Interviewer: The target is a SelT/selW/selH selenoprotein from Alphaproteobacteria: MSEVTIVYCRPCGYEKRAKEAAAALREQLALESDLVPGRGGIFEVRIGDRIVASRSKGHFPSPDEIVAAVAAARH

The starting binder is: GAEEEKEKLIAEVEKKLEKVDLSDARAAIVEAIIDAFPDSKEKIINEKIDIQADKMEAAGPKTVEEYMKYFRQLYEDIANQ

Computed backbone of the complex, before any changes:
């Protein structure tokens, strides 16, 4: 079971962004991620049940922002 | 007014879609719709997005103009609720 879960809206076309985030976490933090397809506009990066980064109005988190949020949350 | 704001948003979205790879157009439309409406409409936004995103994926539009038909439909479906 991977430490990070990325839940993303597959019909929305967010899979590319989810894969980019997973790659950044692997490259920068040596973390593996589970990519979980969802619906309804969701884009959430979780550690366990805790959401540490997500899409919101006016802001879709970049891979660098996601890496920073995950790194901070692991402390 | 409301019609003027709709047409301004449509022009902005169309301009944005002309600058991205069409493989990203579906995501760009979804983001624009979510940003266009208040959080109080979240349930209807999610319902209409799911319907039209599936249609876009199945149809495989080939031009920005074709994608913009989906944006207009989404906007009207949500605005009329």
């Amino acid at each position: 079971m991977s430490e990070v879960t990325i839940v993303y809206c597959r019909p929305c076309g967010y899979e590319k962004r989810a894969k980019e985030a997973a790659a950044a976490l692997r490259e920068q933090l040596a973390l593996e991620s589970d990519l979980v397809p969802g619906r309804g506009g969701i884009f959430e990066v979780r550690i366990g049940d805790r959401i540490v980064a997500s899409r919101s109005k006016g802001h879709f988190p970049s891979p660098d922002e996601i890496v920073a949020a995950v790194a901070a949350a692991r402390h | 007014g409301a019609e003027e704001e709709k047409e301004k948003l449509i022009a902005e979205v169309e301009k944005k879609l002309e600058k991205v790879d069409l493989s990203d157009a579906r995501a760009a439309i979804v983001e624009a719709i979510i940003d266009a409406f208040p959080d109080s409409k979240e349930k209807i936004i999610n319902e209409k997005i799911d319907i039209q995103a599936d249609k876009m994926e199945a149809a495989g539009p080939k031009t920005v103009e074709e994608y913009m038909k989906y944006f207009r439909q989404l906007y009207e479906d949500i605005a009329n609720q």

Designer: Every structure and binding outcome here is a computed prediction, not a measurement.

Interviewer: Judge R26K+E31T: does predicted binding drop?

Designer: No, it climbs, making this the best design so far. Both mutations sit in helix 2. K26 only grazes the target's P11, but sheds R26's like-charge approach to target R10. T31 trades a salt bridge with target R17 for a hydrogen bond to target Y14. Either could be responsible.

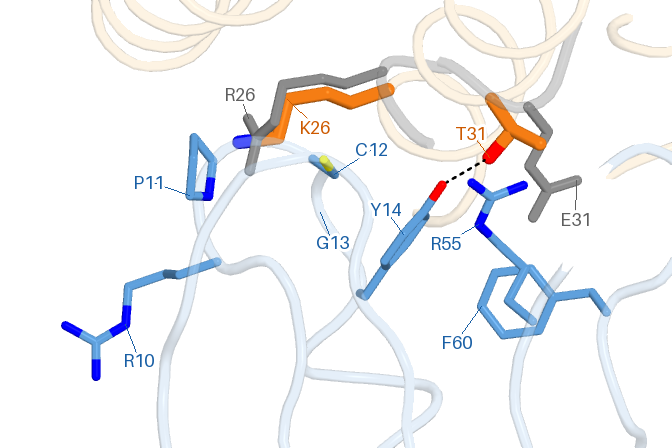
R26K+E31T near target R10, P11 and Y14, with old side chains gray, new ones orange and target residues blue. Dashes in these pictures mark polar contacts in a single prediction; the description keeps to bonds found in a majority of the models.

Interviewer: Can I add P38Q without worrying about losing binding?

Designer: No, binding likely drops sharply, with no reliable pose predicted. The binder's P38 only brushes target K57, so proline's rigidity may matter more, shaping the loop it sits in.

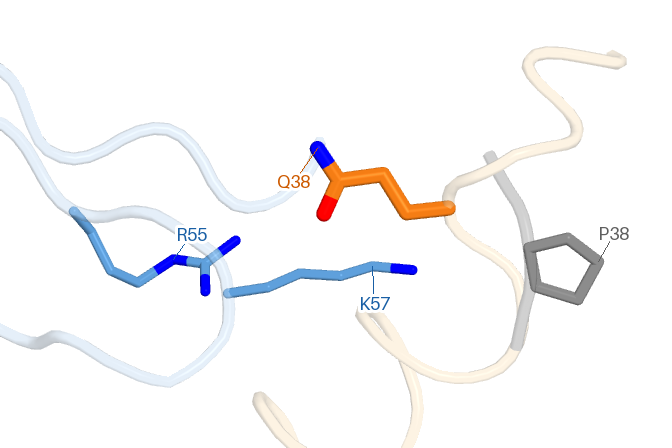
P38Q laid onto the earlier pose, near target R55 and K57.

Interviewer: Is I34W predicted to bind more strongly?

Designer: No, far more weakly, and its placement is uncertain. In helix 2, I34 lightly touches the target's C12, Y14, G41, R55 and K57. Tryptophan may be too bulky for that space.

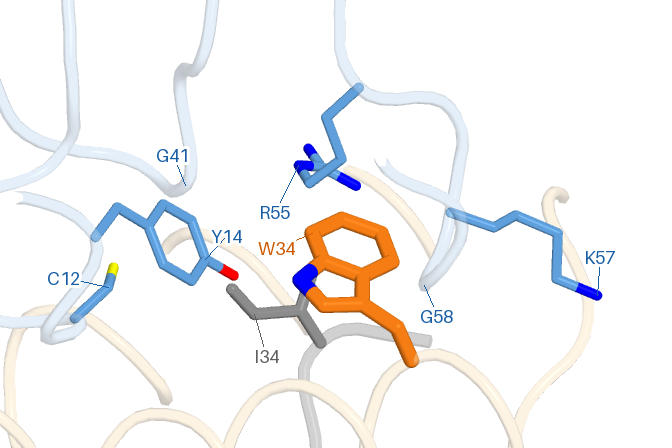
I34W among target C12, Y14, G41, R55 and K57.

Interviewer: Does I34E disrupt the modelled association?

Designer: Yes, severely, again without a trustworthy pose. Despite the target's positive charges nearby, glutamate may be costly to enclose. This position seems sensitive to both shape and polarity.

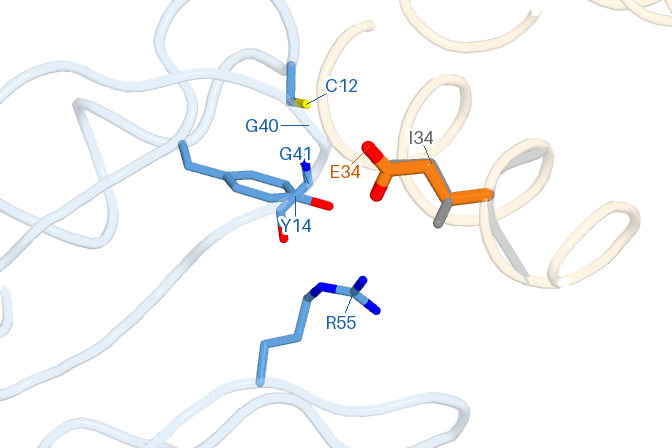
I34E laid onto the earlier pose, near target C12, Y14 and R55.

Interviewer: What about D39Q+D50E: does predicted binding fall?

Designer: No, it holds steady, so neither mutation is kept. The binder's loop loses D39's salt bridge and F37's backbone hydrogen bond, both to target K57. In helix 3, E50 preserves the bridge to target R39 and adds packing on target P11, perhaps compensating.

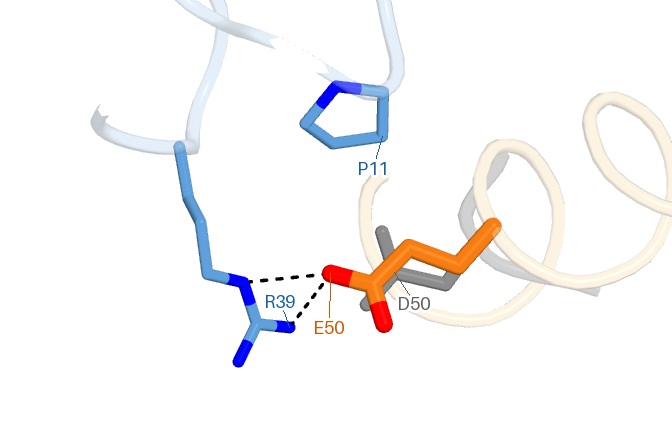
D50E beside target P11 and R39.

Interviewer: Can I order L22I without risking binding?

Designer: Yes, binding should improve, and it becomes the best design so far. Neither side chain at this helix 2 position touches the target consistently, so contacts don't explain the gain.

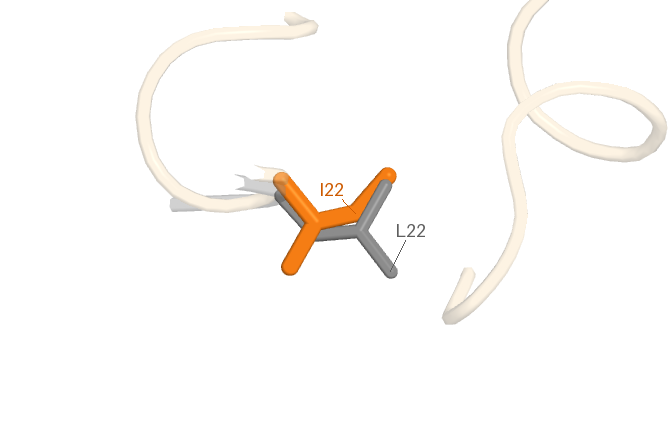
L22I, with no target residue close enough to draw.

Interviewer: Is T31S expected to bind more tightly?

Designer: No, much more weakly. T31's hydrogen bond to target Y14 disappears, and serine merely skims target F60. The binder's D35 also stops packing against target K57. Threonine's methyl group may be what holds its hydroxyl in position.

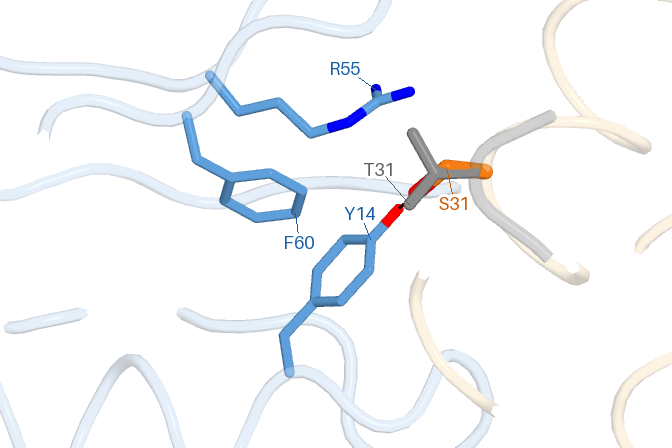
T31S near target Y14, R55 and F60.

Interviewer: Does A36E+D50Y disrupt association?

Designer: Yes, the predicted loss is large, and no dependable pose emerges. A36, in helix 2, has no stable target contact, while tyrosine removes the charge D50 pairs with target R39. Their effects can't be separated.

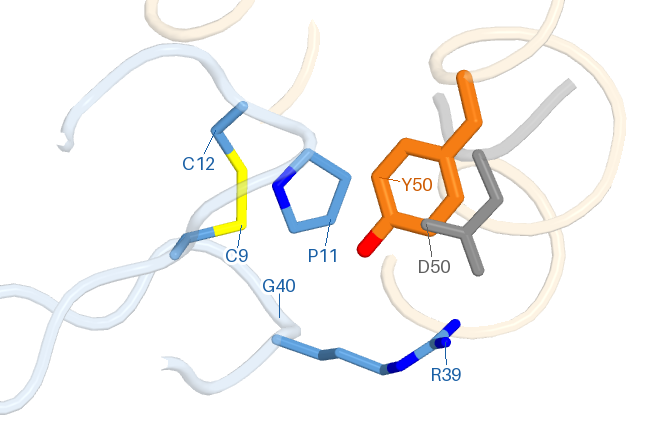
D50Y near target P11, C12 and R39.

Interviewer: Judge S23E+D50Y: does computed binding drop?

Designer: Yes, steeply. In helix 2, E23 turns serine's hydrogen bond with target K16 into a salt bridge. Y50 rests against target P11 and R39 and hydrogen-bonds to the latter, but cannot form a salt bridge. Both tyrosine designs suffer, suggesting that the charge matters, though neither isolates it.

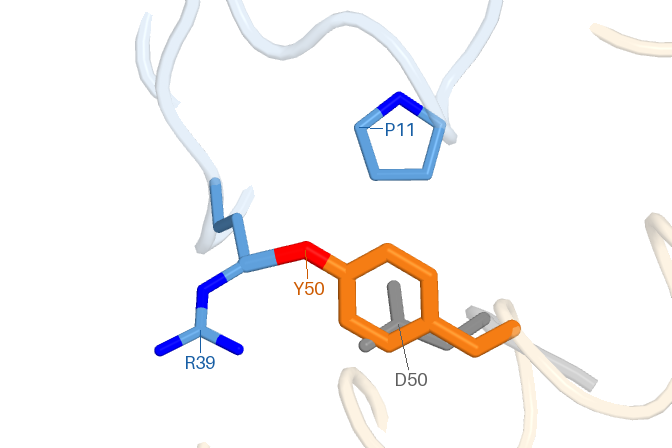
D50Y beside target P11 and R39.

Interviewer: Can I use K26Q without losing binding?

Designer: Yes, binding should improve greatly, making this the best design so far. Like lysine, glutamine lies against target G13, but it also hydrogen-bonds to target P11's backbone. The starting arginine makes that bond too, so offering it without a positive charge may suit this basic surface. The binder's D24 switches its salt bridge from target K16 to R17, while binder A27 and I49 gain packing on target R17 and C12, respectively.

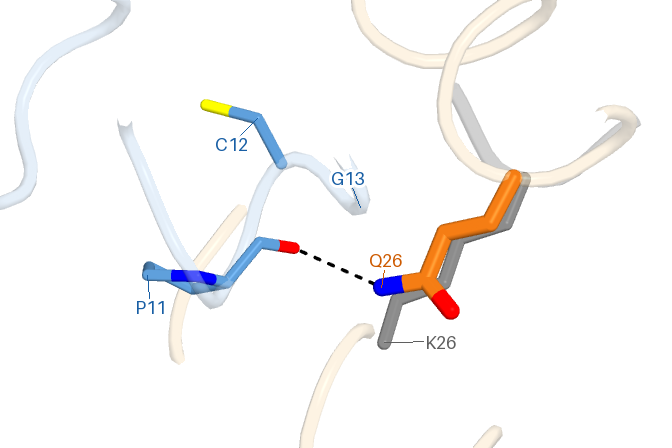
K26Q beside target P11, C12 and G13.

Interviewer: Is D35E predicted to strengthen binding?

Designer: No, it appears to weaken it. This helix 2 residue keeps its hydrogen bond to target G58's backbone but loses its packing against target K57. The binder's A27, N46 and I49 lose packing too, so the longer side chain may shift the whole binder.

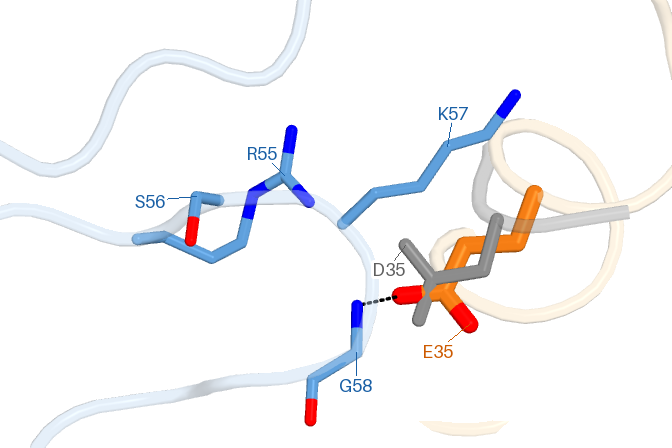
D35E near target R55, K57 and G58.

Interviewer: Does N46W disturb the modelled association?

Designer: Yes, badly. In helix 3, N46 rests on target G40. Tryptophan adds contact with target C12 and G41 and a hydrogen bond to G40's backbone. However, binder T31 loses its bond to target Y14, and binder D24 and A27 let go of target R17. The large ring may gain its contacts by displacing helix 2.

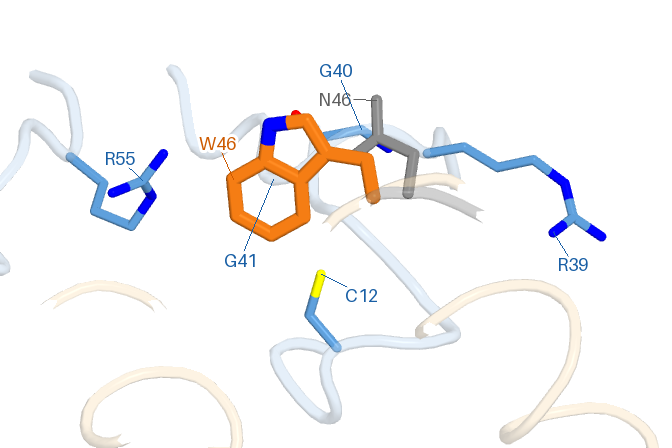
N46W near target C12, G40 and G41.

Interviewer: With A27P+D50E, does predicted binding decline?

Designer: Yes, by a lot. P27 still lies against target Y14 but loses target R17, as does binder D24. E50 has no lasting target contact here. Proline could distort helix 2, and D50E is tolerated alongside D39Q, so A27P is the likelier cause, though that is unproven.

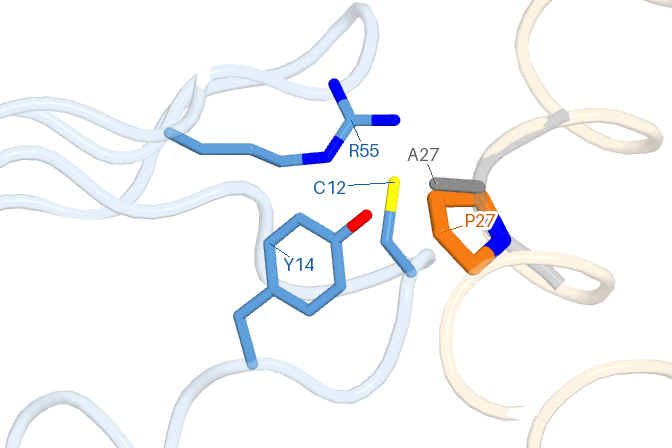
A27P near target C12, Y14 and R55, with the old binder laid onto the new pose.

Interviewer: Can I order F37D and expect to keep binding?

Designer: No, binding likely falls drastically, and the pose is unresolved. This loop phenylalanine hardly meets target K57, so its contacts explain little. Its ring may support the binder's own fold, which a small charged group could not.

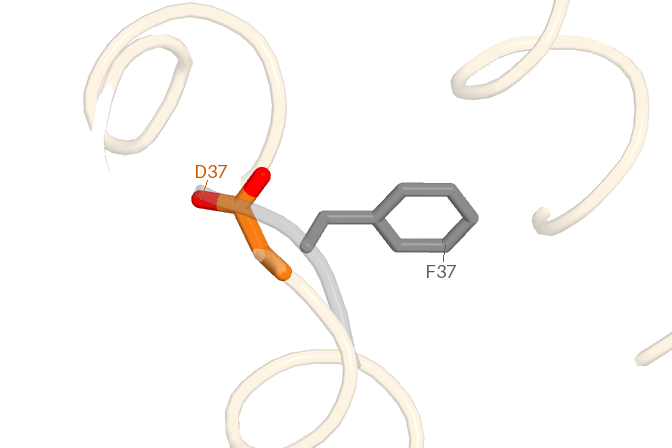
F37D, with no target residue close enough to draw.

Interviewer: Is S23A+I34L predicted to bind better?

Designer: No, it appears far weaker. Alanine gives up S23's hydrogen bond and packing with target K16. Leucine presses on target R55 and K57, while binder D24 and A27 lose target R17. Either the missing hydroxyl or the altered branching could be to blame.

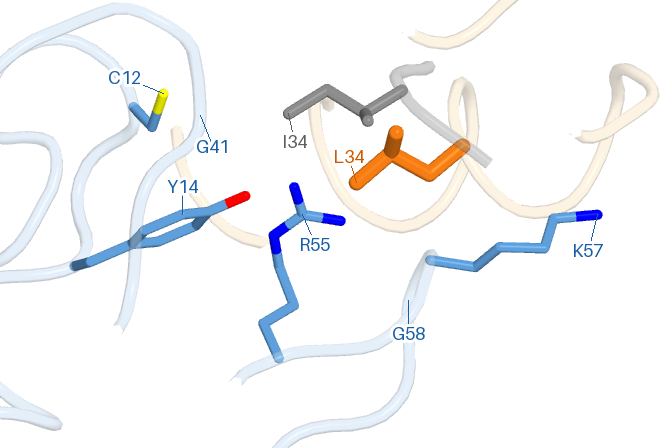
I34L among target C12, Y14, R55 and K57.

Interviewer: Does N46D disrupt the predicted association?

Designer: Yes, strongly. Aspartate only grazes target R39 and G40, and binder D24 and A27 again lose target R17, although binder E57 gains a salt bridge with target R10. Together with N46W, this suggests that the target's glycine loop prefers a modest, neutral partner.

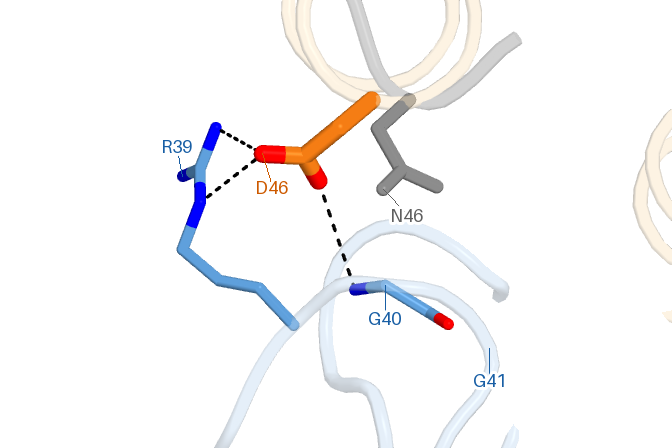
N46D near target R39, G40 and G41.

Interviewer: Which design is best overall?

Designer: The one carrying L22I+R26Q+E31T, predicted to bind far better than the start, with a confidently modelled interface: GAEEEKEKLIAEVEKKLEKVDISDAQAAIVTAIIDAFPDSKEKIINEKIDIQADKMEAAGPKTVEEYMKYFRQLYEDIANQ

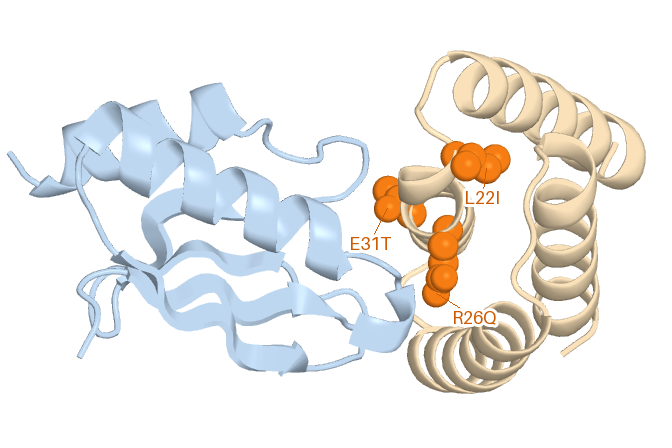
The final complex, with the target pale blue, the binder pale orange and side chains that differ from the start as orange spheres.

Interviewer: What does this target want from a binder?

Designer: The predictions favor neutral, closely fitting side chains around the target's P11 to Y14. On binder helix 2, that means Q26 bonding to target P11's backbone, T31 bonding to target Y14, and compact A27 and V30 for packing. On helix 3, I49 and A53 cover target P11, and N46 meets target G40.

Polar binder residues engage the surrounding basic groups: S23 with target K16, D24 with target R17, D35 with target K57 and the G58 backbone, and an acid at 50 with target R39. The predictions also favor keeping the binder's I22, I34, F37 and P38, despite little or no target contact.

They disfavor positive charge at binder position 26, tryptophan or an acid at 34 and 46, serine at 31 and glutamate at 35. Proline at 27 and tyrosine at 50 are suspect, though seen only in pairs. An added contact is no guarantee of better predicted binding, especially when others are lost across the interface.